The target is phosphoribosyl-AMP cyclohydrolase from Candidatus Altiarchaeales archaeon HGW-Altiarchaeales-1.

Target sequence: MLKKRKIDNFDLYTVIAQDYKTNEILMVAYANDEAIIKTYETGKVYYFSTSRKQLWLKGETSGHFQYVKEIYIDCDGDVILYKIEQIGAACHTGNRSCFFRKIE

Starting antibody Fv, with heavy (HC) and light (LC) chains each numbered sequentially: VH: QVHLQQSGAELLRPGTSVKMSCKASGYTFFRLYIGWTKQRPGHGLEWIGDIDLDDGDTNYNEKFKGKATLTADKSSSTAYMQFSSLTSEDSAIYYCARVLRIGFKGAYPPYWGQGTSVTVSS VL: DIILTQDELSNPVTSGESVSISCRSSKSIVDSGGSTYLNWFLQRPGQSPQLLIYLVSVRFSGVSDRFSGSGSGTDFTLEISRVKAEDVGVYYCQQQYDYPVTFGGGTKLEIK

All structures and binding outcomes here are computed, not measured.

## Variant 1

Replacing G with N at LC position 33 and Y with N at LC position 54 gives what is expected to be a stronger binder. Where glycine only grazed the target, N33 rests against target K4 and hydrogen-bonds to the L2 backbone, a plausible source of the gain. N54 keeps the tyrosine's contact with target I37. This becomes the parent sequence.

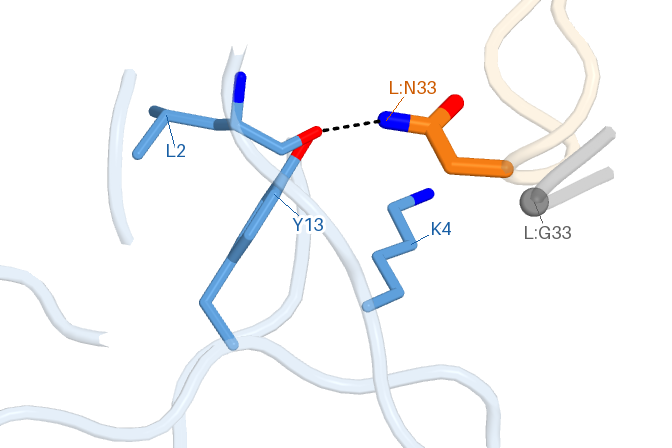
G to N at LC position 33 near target L2, K4 and Y13, with the old side chain gray, the new orange and target residues blue. Here and below, any dashes link polar atoms that lie close in one sampled model; the text goes by what most predictions agree on, which may be fewer bonds.

## Variant 2

With F to K at HC position 30, N to F at LC 33 and L to N at LC 55, the antibody is expected to be a far weaker binder. It cannot be placed reliably. Losing hydrophobic contacts, from F30 to target Y40 and I71 and from L55 to target D33 and I37, may be responsible.

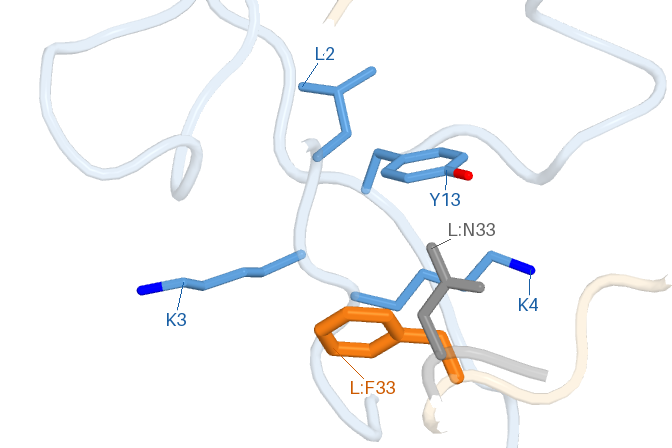
N to F at LC position 33, overlaid on the parent pose near target L2, K3, K4 and Y13.

## Variant 3

The replacements are F to V at HC position 30, I to R at HC 102 and D to L at LC 31. The result is expected to be a much weaker binder, and its pose is uncertain. Valine shortens the reach toward target Y40, while arginine puts a charge where I102 met nonpolar target L2 and I36. Either could be costly.

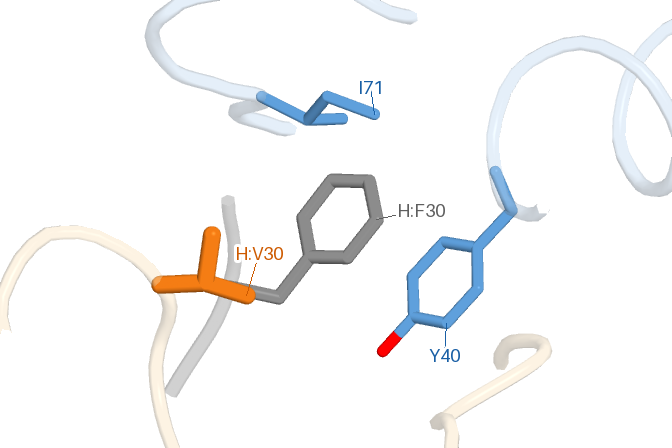
F to V at HC position 30, overlaid on the parent pose near target Y40 and I71.

## Variant 4

G to L at HC position 103, F to E at HC 104 and F to M at LC 60 yield an expected stronger binder. Glycine made no lasting contact, but L103 nestles against target L2, I36 and I80 and forms a backbone hydrogen bond to Y40. M60 adds target I37 to the existing E41 contact, while position 104 stays unengaged. The extra hydrophobic burial probably helps, and all three carry forward.

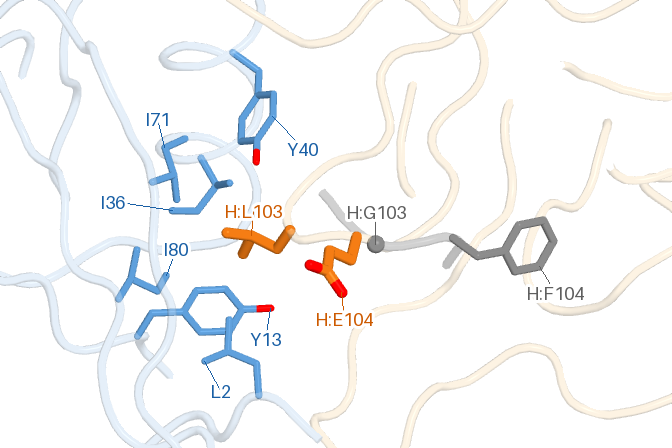
G to L at HC position 103 and F to E at HC 104 near target L2, I36, Y40 and I80, with the old binder overlaid on the new pose.

## Variant 5

Combining F to W at HC position 29, N to Y at LC 54 and S to I at LC 61 makes an expected far weaker binder. W29 gains contacts around target Y40 and V68, and Y54 still meets target I37. However, I61 loses serine's hydrogen bonds to target E41, and HC L103, LC N33 and LC S35 each lose one too. Those losses apparently outweigh the gain.

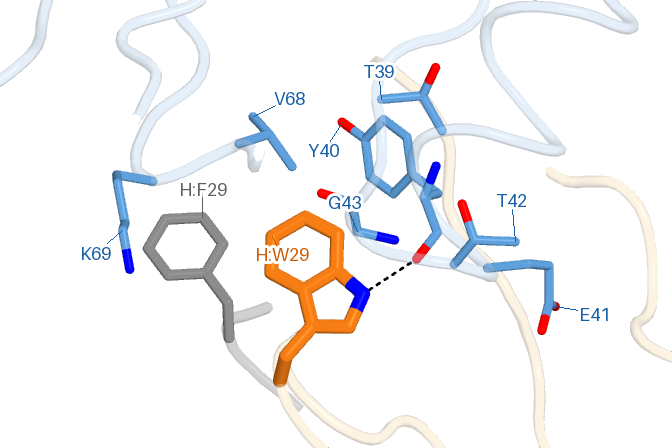
F to W at HC position 29 near target Y40, T42, G43 and V68.

## Variant 6

This variant carries I to N at HC position 102, R to N at LC 59 and S to F at LC 61. It is expected to be a much weaker binder, with no dependable placement. Asparagine is probably a poor substitute for I102 against target I37 and Y40, and phenylalanine cannot reproduce serine's side-chain hydrogen bond to target E41.

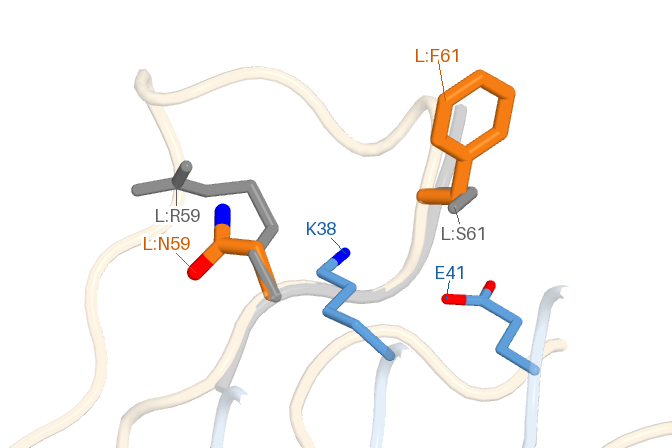
S to F at LC position 61 and R to N at LC 59, overlaid on the parent pose near target K38 and E41.

## Variant 7

After P to L at HC position 110, N to Y at LC 54 and Q to N at LC 96, the design is expected to be a stronger binder. Only Y54 touches the target steadily, adding E34 to I37. The pose also shifts: HC L100 settles onto target I37 and Y40, HC I102 pairs its backbone with target L2, and HC L103 gives up L2 and its Y40 bond. The benefit may lie in this rearrangement, and the variant becomes the parent sequence.

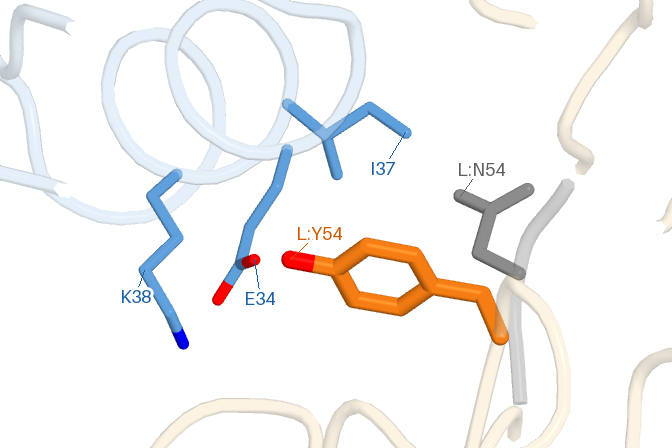
N to Y at LC position 54 near target E34, I37 and K38.

## Variant 8

Y to W at HC position 27, F to P at HC 30 and Y to I at LC 37 produce an expected far weaker binder. None of the new residues holds a contact, so F30's hold on target Y40 is gone. HC I102 and E104 also lose hydrogen bonds to the backbone of target L2 and K4, suggesting that the disturbance spreads.

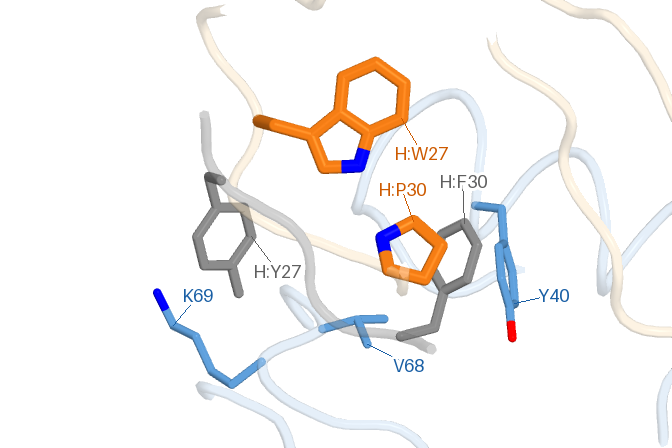
F to P at HC position 30 and Y to W at HC 27 near target Y40, V68 and K69.

## Variant 9

Here F to W at HC position 29, S to V at LC 35 and S to I at LC 61 give an expected stronger binder, the next parent sequence. W29 trades a backbone bond with target I71 for broader packing that adds Y40 and K69. I61 lies against target K38, E41 and T42, keeping the backbone bond to E41, while V35 stays peripheral. LC Y54 gains hydrogen bonds to target K38 and E41. W29 and I61 also appeared in variant 5, so their value seems to depend on the pose and surrounding sequence.

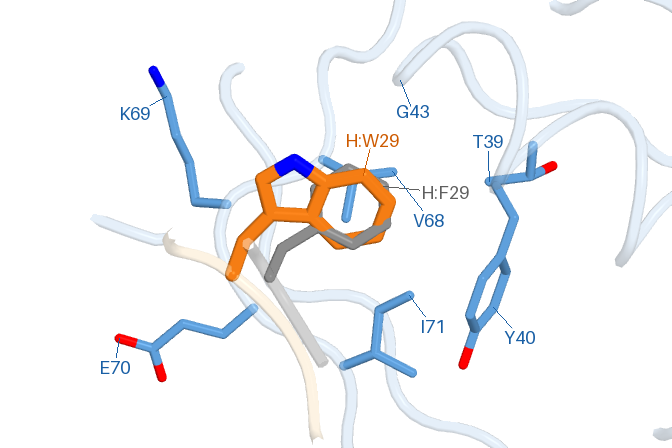
F to W at HC position 29 near target Y40, G43, V68, K69 and I71.

## Variant 10

Two replacements, W to K at HC position 29 and L to K at HC 100, leave an expected much weaker binder. No trustworthy pose emerges. The old side chains covered largely nonpolar surface, including target I37, Y40, V68 and I71, where burying lysine's charge is likely to be expensive.

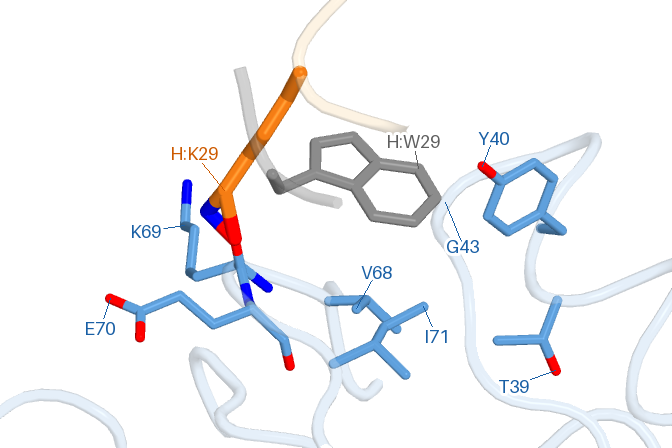
W to K at HC position 29 near target Y40, V68, K69 and I71.

## Variant 11

With W to I at HC position 29, F to L at HC 30 and Y to S at LC 54, the Fv is expected to be a far weaker binder. L30 keeps target Y40 and adds I71, but I29 merely brushes the patch tryptophan covered. S54 loses the hydrogen bonds to target K38 and E41. Both shorter side chains seem to lack the reach.

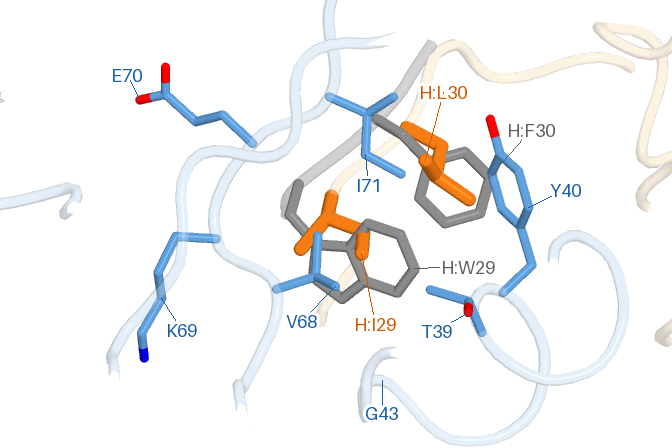
W to I at HC position 29 and F to L at HC 30 near target Y40, V68, K69 and I71.

## Variant 12

W to M at HC position 29, N to M at LC 33 and V to D at LC 35 add up to an expected weaker binder. M29 retains only target G43 and V68, while M33 adds target K4 to its D11 contact. D35 forms a salt bridge with target K4, but repulsion from nearby target D33 may offset it.

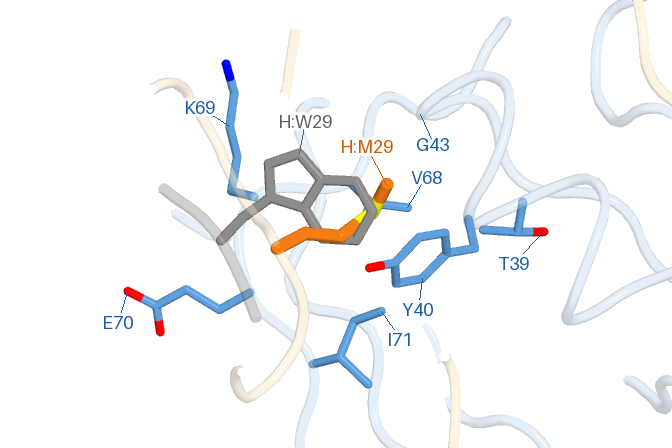
W to M at HC position 29 near target Y40, G43, V68 and I71.

## Variant 13

The variant with R to Q at HC position 98, Y to W at HC 111 and N to G at LC 33 is expected to be a stronger binder. W111 leans on target E41, which tyrosine hardly reached, and HC W29 picks up target T39. Position 98 makes no steady contact either way, and G33 loosens the contact with target D11. The larger ring may explain the gain, and all three enter the parent sequence.

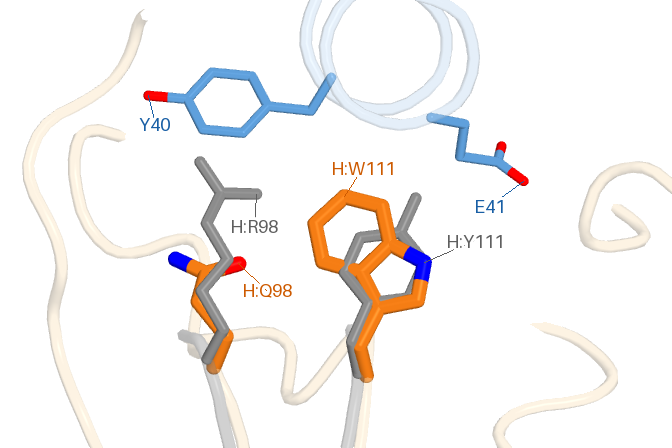
Y to W at HC position 111 and R to Q at HC 98, with target Y40 and E41.

## Variant 14

R to K at HC position 101, G to S at LC 33 and R to E at LC 59 leave expected binding about the same. K101, like arginine, only skims target M1. E59 keeps the bond to target K38, which uses the binder's backbone and survives the charge reversal. S33 adds a hydrogen bond to target D11 without evident net benefit, so the parent sequence stands.

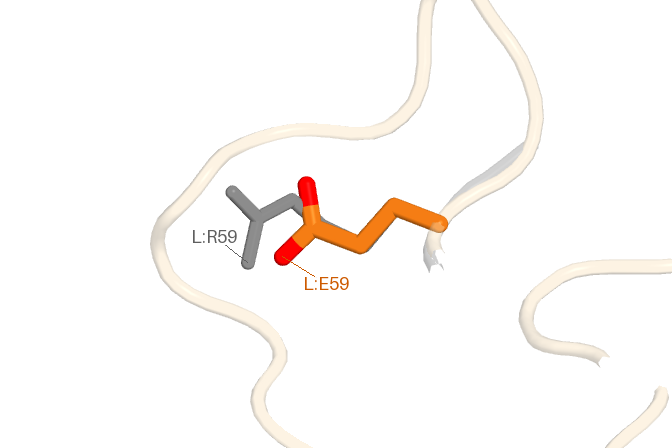
R to E at LC position 59, with no target residue close enough to draw.

## Variant 15

Introducing W to L at HC position 29, W to K at HC 111 and Y to R at LC 37 gives an expected much weaker binder. L29 loses target T39, Y40 and I71, and K111 leaves target E41 despite their opposite charges. R37 makes a salt bridge with target D33 but sits near positive K4, probably poor compensation for two lost rings.

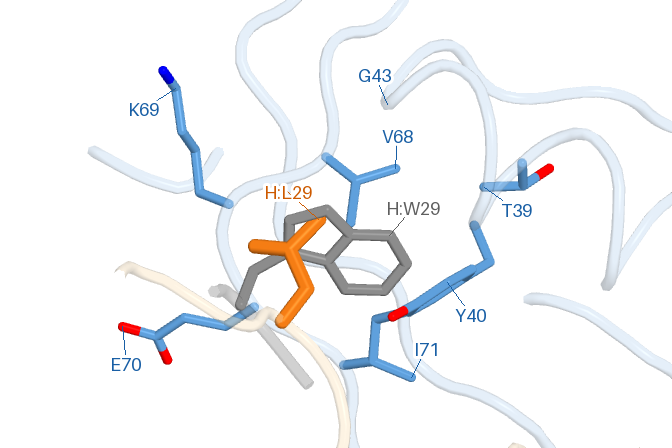
W to L at HC position 29 near target T39, Y40, V68, K69 and I71.

## Variant 16

With Y to I at HC position 108 and G to P at LC 33, the antibody is expected to be a far weaker binder. P33 contacts target D11, but I108 largely withdraws from target I37. HC I102 and E104 lose contacts with target L2 and K4, hinting that the CDR-H3 loop is displaced.

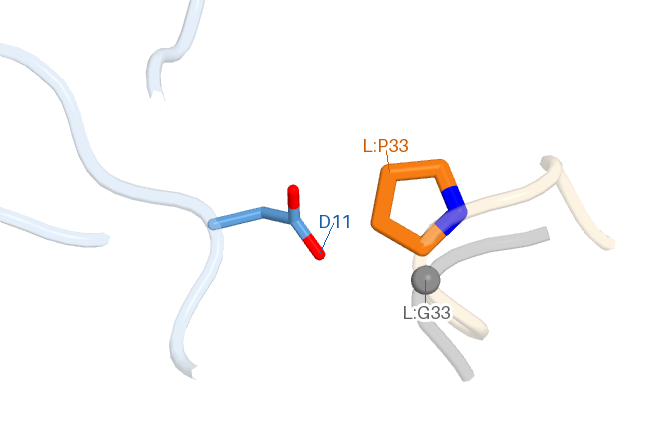
G to P at LC position 33 beside target D11.

## What the target wants

Variant 13 is the best overall, and is expected to be a far stronger binder than the starting antibody.

Final sequence: VH: QVHLQQSGAELLRPGTSVKMSCKASGYTWFRLYIGWTKQRPGHGLEWIGDIDLDDGDTNYNEKFKGKATLTADKSSSTAYMQFSSLTSEDSAIYYCAQVLRILEKGAYPLWWGQGTSVTVSS VL: DIILTQDELSNPVTSGESVSISCRSSKSIVDSGGVTYLNWFLQRPGQSPQLLIYLVSVRMIGVSDRFSGSGSGTDFTLEISRVKAEDVGVYYCQQNYDYPVTFGGGTKLEIK

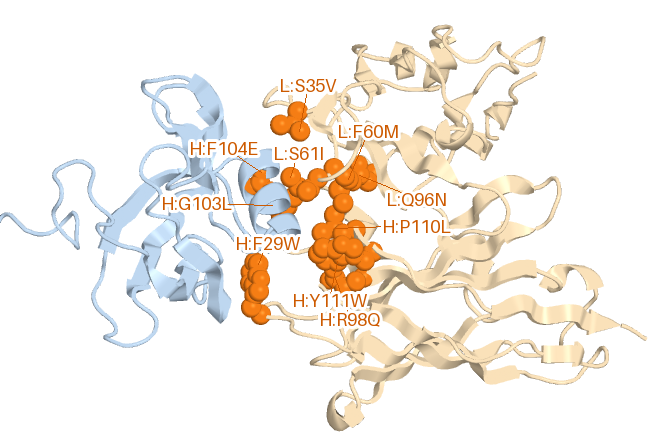
The final complex, with the target pale blue, the binder pale orange and side chains that differ from the start as orange spheres.

The predictions favor hydrophobic coverage of the target helix from D33 to T42, especially I37 and Y40, by HC F30, L100, I102, L103, Y108 and L110. At HC 29 they favor tryptophan, broad enough to span that helix and target V68, K69 and I71. Target E41 is enclosed by HC W111 and LC Y54, M60 and I61, with Y54 also hydrogen-bonding to it and to K38. At the target's N terminus, HC I102 and E104 hydrogen-bond to the backbone of L2 and K4.

Because replacements always came in groups, individual assignments remain inferences. Still, the predictions disfavor smaller side chains at HC 29, 30 and 108, and charged or polar ones at HC 29, 30, 100 and 102. They also give no support to adding charge near target K4 and D33, where a salt bridge to one brought a like charge close to the other.